The target was an Agenet domain-containing protein, possibly a single domain of it, and the site was a surface of strands and adjoining loops. The binder was a 117-residue nanobody (VHH).

Target sequence: MHAPQEQPGPAEHTDATAWSPPEEETRPVFQPVEVRFEDGRWAVGRINAWWQAEDGRLWCRLRVMGDGSEARWLPYDPERVSLLPSHGL

Starting nanobody: QVQLVESGGGLVQSGDSLRLSCTASGRTSSIFRYGWYRQAPGKRRELVADIWYDGSTNYADSVKGRFTISRDNTKDTVYLQMNSLKPEDTAVYYCNALDLVTQTDYWGKGTQVTVSS

Predicted starting complex, target first:
Amino acid sequence: MHAPQEQPGPAEHTDATAWSPPEEETRPVFQPVEVRFEDGRWAVGRINAWWQAEDGRLWCRLRVMGDGSEARWLPYDPERVSLLPSHGL
Amino acid sequence: QVQLVESGGGLVQSGDSLRLSCTASGRTSSIFRYGWYRQAPGKRRELVADIWYDGSTNYADSVKGRFTISRDNTKDTVYLQMNSLKPEDTAVYYCNALDLVTQTDYWGKGTQVTVSS
Repeated sequence: MHAPQEQPGPAEHTDATAWSPPEEETRPVFQPVEVRFEDGRWAVGRINAWWQAEDGRLWCRLRVMGDGSEARWLPYDPERVSLLPSHGL
Repeated sequence: QVQLVESGGGLVQSGDSLRLSCTASGRTSSIFRYGWYRQAPGKRRELVADIWYDGSTNYADSVKGRFTISRDNTKDTVYLQMNSLKPEDTAVYYCNALDLVTQTDYWGKGTQVTVSS
């Protein structure tokens, strides 16, 4: 098994290309979520993959719906991202 | 705040079966994933199998077709059915649980499985 820490995490938005964990270590899902922003707004989103780094931190590939944005790998933040009931949307 | 207790280990002969159990207690409502890991002397701890909140499972290549992970949510218990055991399966087997909210991995104390030739 590849060491999951060989790639750095997201580059804090300074890199034009999105970082990704080793693909063989990711777990694809279809998980609807609610995303809360710092200003109190919220949006519907979808996690389409999970990954756990070697240090134990959980990462998710998150897309916020409604603005055409692409999915990005981010550390999972349970204070901002809540899982919604899912049935294979 | 989650405690995991393994049972079912022991000494068996090559070709035998064992079933390991792991019972979780405490705050179990946000457990996202259960896993079985093993560690043989002189080797790194390795994932054997896991079962995620959506019911999906994953297995190490070395145990595919021989081991089965399952869970009983009414008892907060996860099982590892180990068939066709080989001497190379000898290890301490650890139960693991990942809590989604705290992102904390909890570990049991382990149960020894020894497979003689």

Numbering is sequential along each chain, with no antibody scheme applied. The site comprised target Q31, W50, Q52, G56, R57, L58 and L83 in strands, and R27, P28, V29, F30, Y76, P78, L84 and S86 in loops. Every structure here was predicted, and every verdict on binding came from scoring those models rather than from measurement.

At the start, the nanobody's CDR1 packed F32 against target W50 and L58, while R33 hydrogen-bonded to target Q52. In CDR2, D50, W52 and S56 gathered around target R27, and Y53 reached target Q31 and W50. CDR3 set L100 against target Y76 and L83 and made hydrogen bonds through Q103 and D105. Each trial below was compared with its parent, the best design up to that point, and all substitutions were in the nanobody.

## Trial 1: positions 33 and 101

R33→M + V101→I gave a far poorer predicted binder. In CDR1, R33 had hydrogen-bonded to target Q52, whereas V101 in CDR3 only grazed target P78. The variant had no reliable pose. Methionine cannot donate arginine's hydrogen bond, which may have mattered, but the two substitutions were not tested apart.

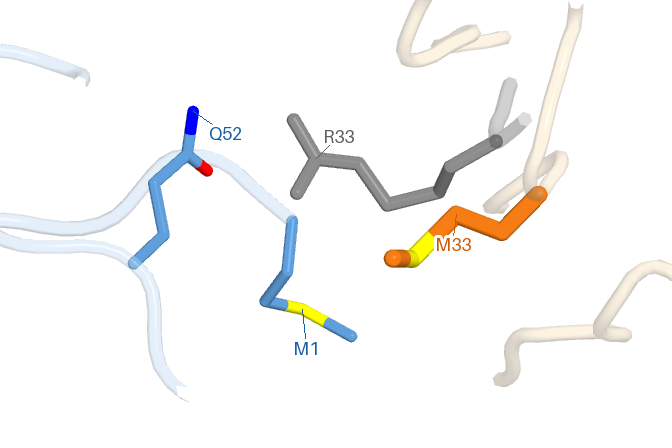
R33→M is shown with target M1 and Q52, with the old side chain gray, the new one orange and target residues blue. Each close-up shows one of several predicted models, with close polar atoms joined by dashes; some don't hold up in repeat predictions, and the text doesn't count them.

## Trial 2: positions 32 and 53

With F32→T + Y53→F, the design was far inferior by the score. F32 had rested on target W50 and L58, and Y53 had hydrogen-bonded to target Q31 and W50. No dependable complex emerged. Threonine offers much less nonpolar surface and phenylalanine lacks tyrosine's hydroxyl, so either change could have been responsible.

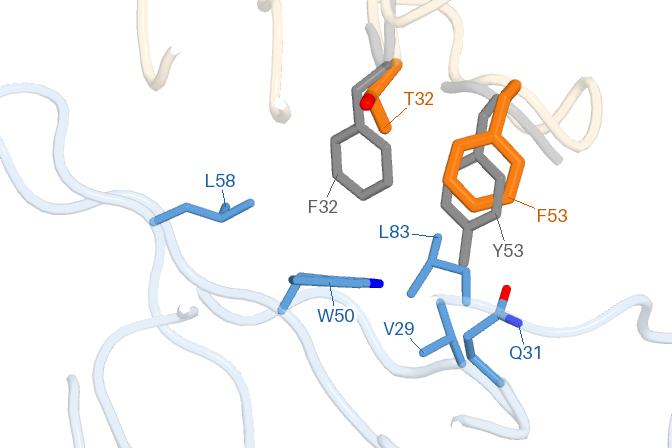
F32→T + Y53→F is laid onto the parent's pose beside target V29, Q31, W50, L58 and L83.

## Trial 3: position 53

Y53→H alone was expected to make a much weaker binder. The nanobody could no longer be placed with confidence. Histidine is aromatic and can hydrogen-bond, but it is shorter than tyrosine and probably could not reproduce the fit against target Q31 and W50.

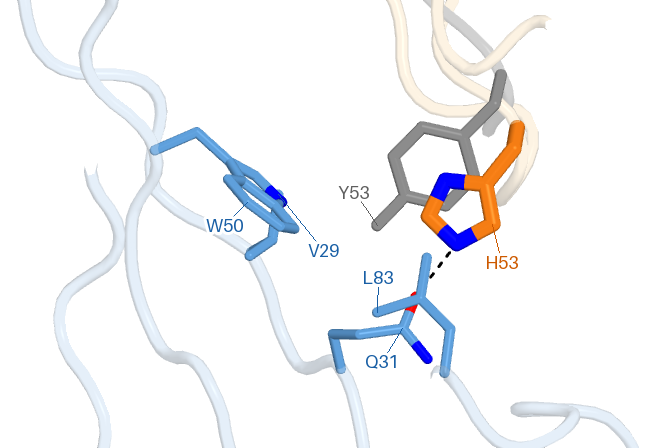
Y53→H is shown among target V29, Q31, W50 and L83.

## Trial 4: positions 58 and 105

N58→Y + D105→N produced a better predicted binder, which became the parent. In CDR2, N58 had scarcely reached target R27, but tyrosine packed against it, as aromatic rings often do with arginine. In CDR3, N105 kept the hydrogen bond to target Q52, packed on target G56 and bonded to its backbone, plausibly because an amide can donate where aspartate cannot.

Elsewhere, binder F32, R33 and W52 gained packing on target L83, Q52 and L58, respectively. Binder S56 lost its bond to target R27, and Q103 let go of target L58. Neither substitution could be credited alone.

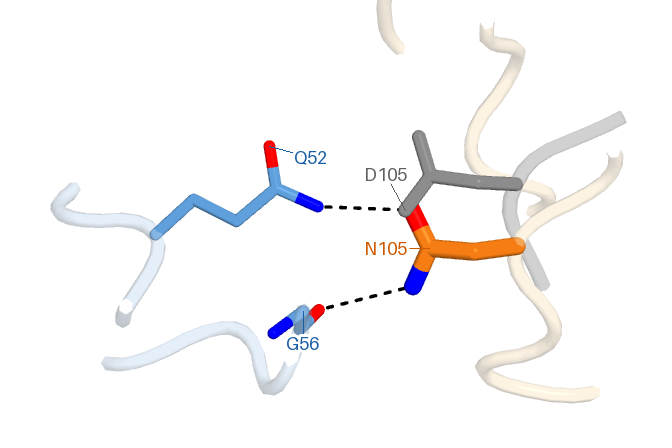
D105→N appears beside target Q52 and G56.

## Trial 5: positions 50 and 58

The CDR2 pair D50→G + Y58→P was far inferior to the new parent by the score. Both original residues had held target R27, D50 through a salt bridge and Y58 through packing. The variant lacked a trustworthy pose, perhaps because it removed both charge and ring, although glycine and proline can also disturb the backbone.

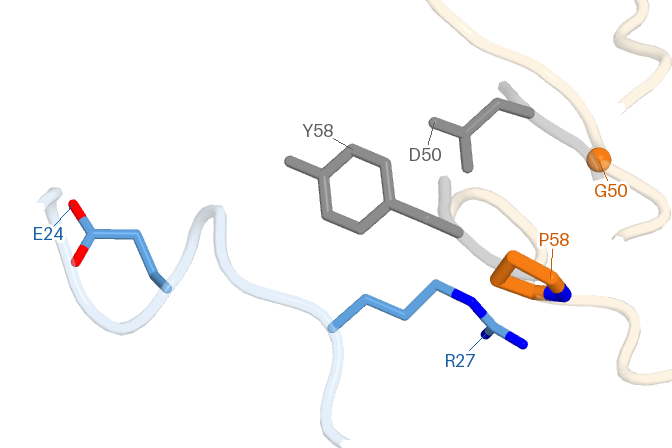
D50→G + Y58→P is drawn with target E24 and R27.

## Trial 6: position 103

Q103→K in CDR3 made a much poorer predicted binder. Glutamine had lain against target P78 in the parent, and the lysine variant could not be positioned reliably. A positive charge may have suited this spot less than a neutral amide, though that modest contact did not explain so large a drop.

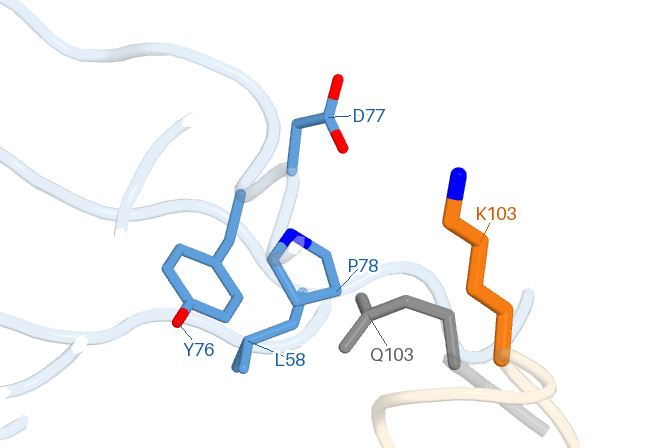
Q103→K is shown near target L58, Y76, D77 and P78.

## Trial 7: positions 52 and 103

A far weaker binder was expected from W52→D + Q103→W. Binder W52 had spanned target R27, W50 and L58, while Q103 had touched target P78. No convincing pose remained. Aspartate could in principle pair with arginine, but it cannot replace tryptophan's broad surface, and the bulk added to CDR3 may also have interfered.

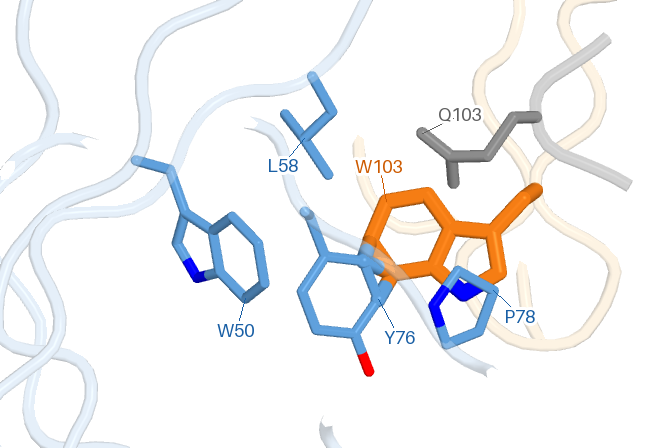
Q103→W appears with target W50, L58, Y76 and P78.

## Trial 8: positions 58 and 100

Y58→F + L100→V, though chemically conservative, was far inferior by the score. F58 still packed against target R27. The shorter V100 kept target Y76 but lost L83, and binder Q103 gained a hydrogen bond to the backbone of target Y76. The cost could have come from the missing hydroxyl or from valine's branched shape, and the pair left that unresolved.

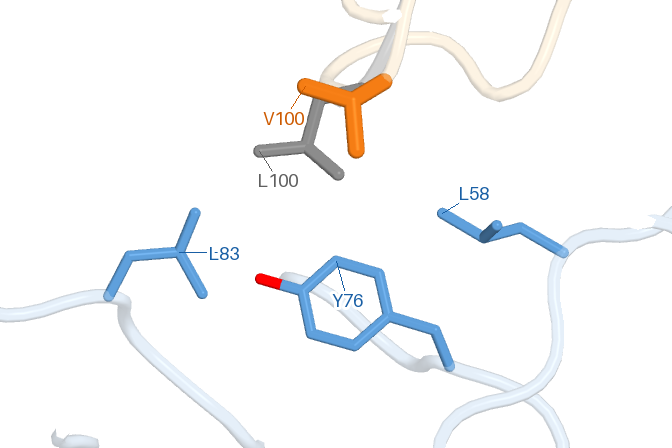
L100→V is drawn beside target L58, Y76 and L83.

## Trial 9: positions 58 and 98

Y58→T + L98→N yielded a poorer predicted binder. T58 exchanged packing on target R27 for a hydrogen bond. In CDR3, L98 had packed against target L58, whereas N98 only brushed target Q52.

Binder S56 and Q103 gained hydrogen bonds to target R27 and the Y76 backbone, respectively, but F32 came away from target W50 and L83, and R33 lost its bond to target Q52. The new polar contacts apparently did not repay these losses.

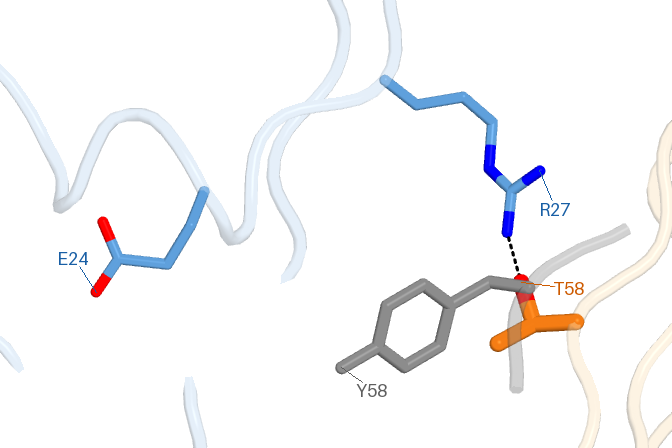
Y58→T is shown with target E24 and R27.

## Trial 10: positions 54 and 58

After D54→S + Y58→D in CDR2, the nanobody was expected to be a much weaker binder. D54 had only skimmed target V29, while Y58 had leaned on target R27. The variant could not be placed with any certainty, suggesting that another acid near the arginine did not compensate for removing the ring and D54.

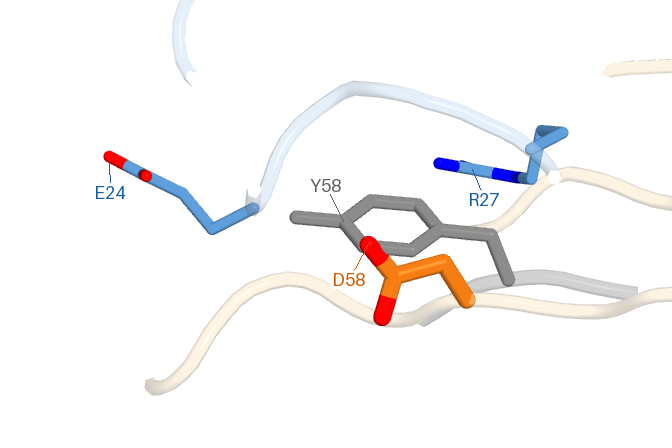
Y58→D appears next to target E24 and R27.

## Trial 11: position 32

F32→L in CDR1 was superior by the score and was carried forward. Leucine kept the packing on target W50 and L58 but gave up L83, and the pose shifted. Binder Y53 now reached target L83, and W52 and D54 settled against target V29. Meanwhile, binder R33 lost its contacts with target Q52, and W52 left target L58.

This lone substitution accounted for the gain. A smaller side chain that was still hydrophobic may have let CDR2 sit more favorably.

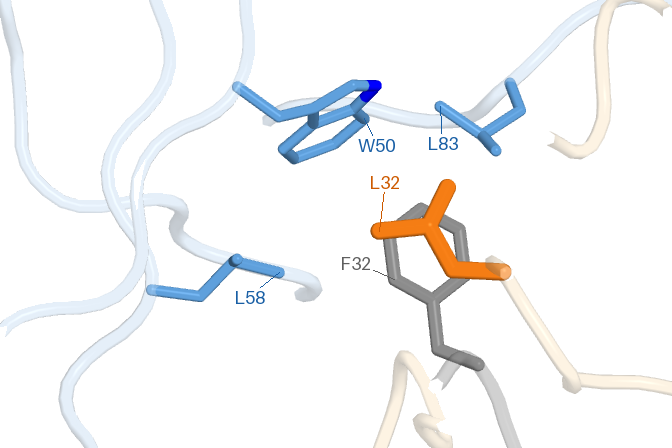
F32→L is shown against target W50, L58 and L83.

## Trial 12: position 56

S56→W turned the new parent into a far poorer predicted binder. This CDR2 serine had lightly touched target P28, V29 and F30, and with tryptophan no credible pose was found. Light contact need not mean spare room, and the large ring probably crowded the target loop.

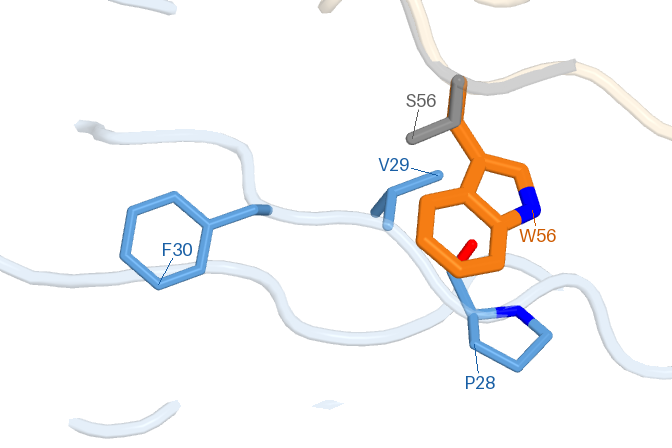
S56→W is overlaid on the parent's pose with target P28, V29 and F30.

## Trial 13: positions 53 and 56

By the score, Y53→F + S56→G was far inferior. Y53 had packed against target Q31 and L83, with S56 at the edge of target P28, V29 and F30. The variant's placement was uncertain. Since phenylalanine retains the ring, the lost hydroxyl or glycine's added flexibility seemed likelier causes than a shortage of aromatic surface.

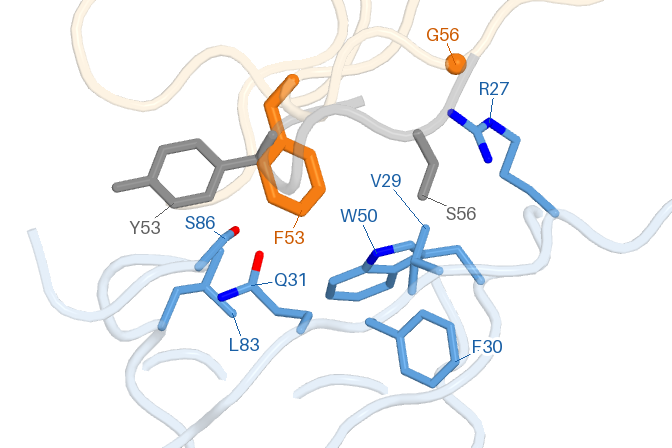
Y53→F + S56→G is drawn with target R27, V29, F30, Q31, W50, L83 and S86.

## Trial 14: positions 30 and 104

S30→N + T104→K was expected to give a stronger binder, and both substitutions entered the parent. Neither position, in CDR1 and CDR3 respectively, touched the target consistently before or after. Binder S56 gained packing on target V29, while Y58 lost its packing on target P28 and its bond to that residue's backbone. These contacts did not explain the gain, which may have been indirect.

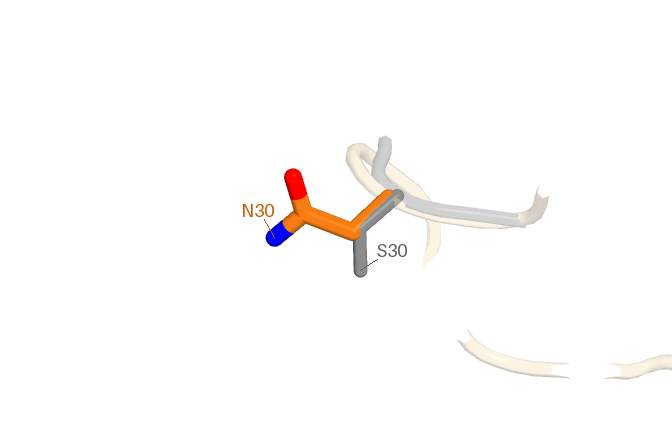
S30→N is shown with no target residue close enough to draw.

## Trial 15: position 50

A much poorer predicted binder resulted from D50→W in CDR2. The substitution removed the salt bridge to target R27 and left no reliable pose. As with the earlier glycine, losing the negative charge was a plausible cause, here perhaps compounded by bulk.

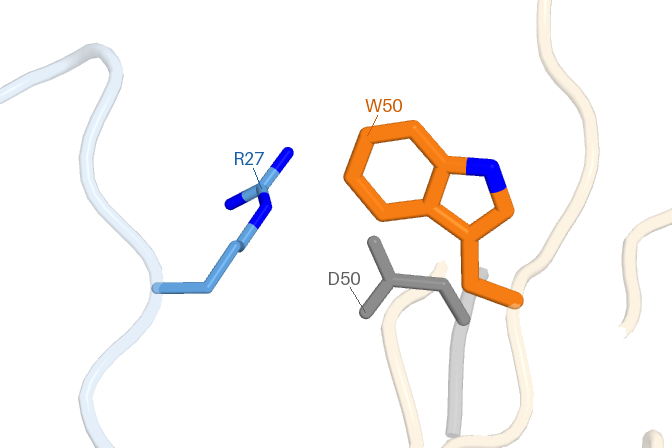
Binder D50→W appears beside target R27.

## Trial 16: positions 56 and 58

S56→T + Y58→F was far inferior to the parent by the score. S56 had sat against target V29 and Y58 against target R27, but the variant gave no dependable complex. Threonine's extra methyl may have crowded the loop. Y58→F had also featured in trial 8, hinting that the hydroxyl mattered, although it was never tested alone.

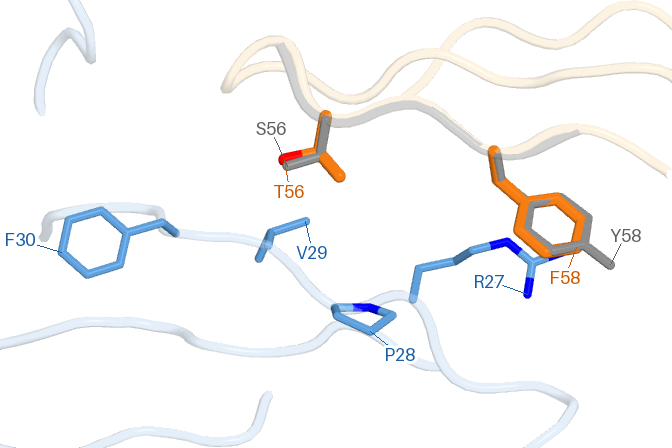
S56→T + Y58→F is laid onto the parent's pose near target R27, P28, V29 and F30.

## Trial 17: positions 54 and 56

The design carrying D54→L + S56→A was expected to be a far weaker binder. By now D54 packed against target V29, F30 and Q31 and hydrogen-bonded to the F30 backbone, while S56 met target V29. The new contacts could not be established. Neither replacement side chain can hydrogen-bond, so the target backbone may have lost a useful partner.

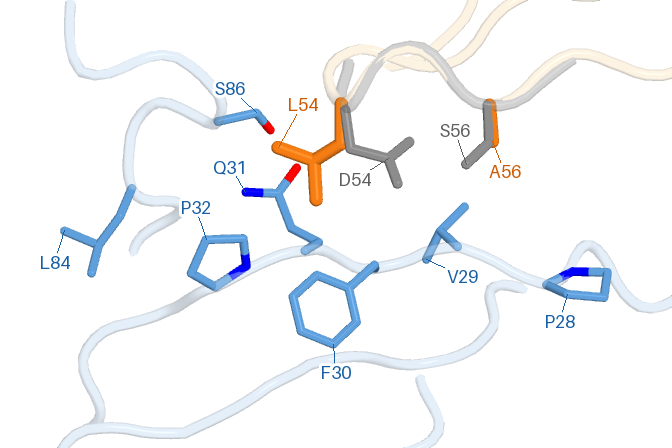
D54→L + S56→A is overlaid on the parent's pose with target P28, V29, F30, Q31, P32, L84 and S86.

## Trial 18: position 98

L98→A in CDR3 left a much poorer predicted binder. Leucine had packed against target Q52 in this parent, and the alanine variant had no convincing pose. Together with the earlier asparagine, this suggested a need for nonpolar bulk here, whether to meet the target or to support the loop.

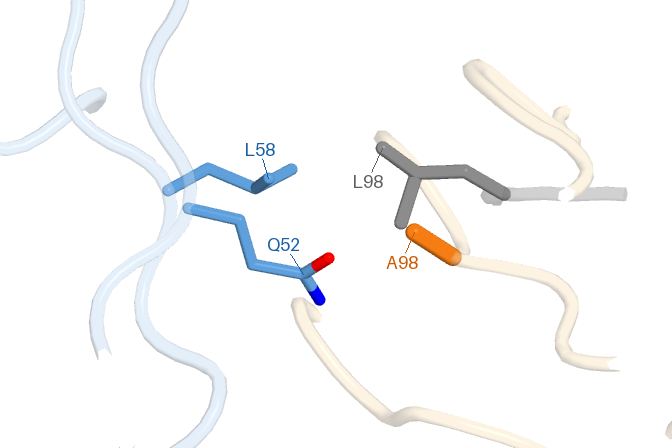
L98→A is shown with target Q52 and L58.

## Trial 19: position 100

L100→A was about level with the parent by the score, and the parent was retained. Leucine had packed against target W50, Y76 and L83, whereas alanine merely grazed target Y76 and P78. The contacts did not explain this tolerance. It argued against blaming trial 8 simply on a shorter side chain at this position, although that trial had a different parent.

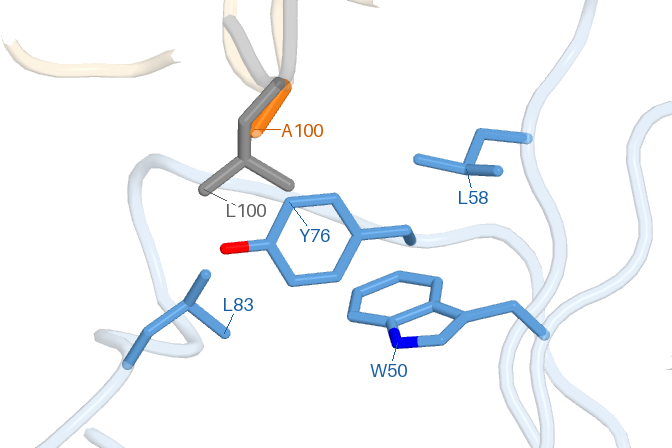
L100→A is drawn among target W50, L58, Y76 and L83.

## The final design and what the target favored

The best design came from trial 14 and carried S30→N + F32→L + N58→Y + T104→K + D105→N. It was a far better predicted binder than the starting nanobody, and its interface was modelled with confidence.

Final nanobody: QVQLVESGGGLVQSGDSLRLSCTASGRTSNILRYGWYRQAPGKRRELVADIWYDGSTYYADSVKGRFTISRDNTKDTVYLQMNSLKPEDTAVYYCNALDLVTQKNYWGKGTQVTVSS

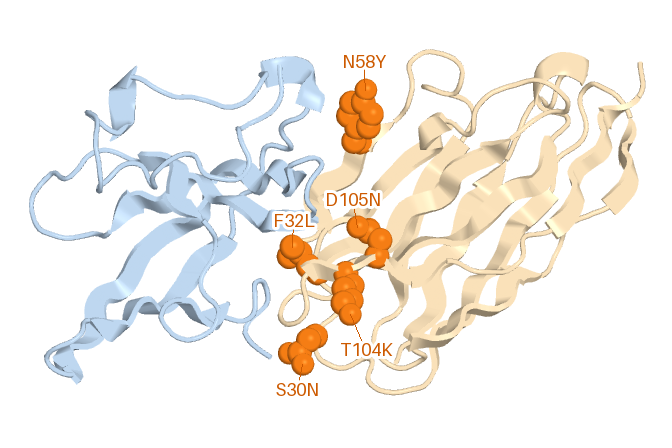
The whole final complex is shown with the target pale blue, the binder pale orange and side chains that differ from the start as orange spheres.

The predictions favored a CDR2 that surrounded target R27 with an acid at binder position 50 and aromatic rings at 52 and 58, tryptophan and tyrosine in the best design. Along target V29 to Q31, they favored tyrosine at binder position 53, an aspartate able to bond to the backbone at 54, and a small serine at 56. Several of these preferences rested on paired substitutions and remained tentative.

Against target W50 and L58, leucine at binder position 32 was preferred to phenylalanine. In CDR3, the favored arrangement set nonpolar L98 and the neutral amides Q103 and N105 around target Q52, with Q103 also bonding to the target backbone at L58 and Y76. Binder N30 and K104 were favored as a pair without steady contact, and position 100 tolerated alanine despite its packing.

The predictions argued against removing the binder's charge at 50, adding bulk at 56, replacing either tyrosine at 53 or 58, trimming 98, or placing lysine at 103.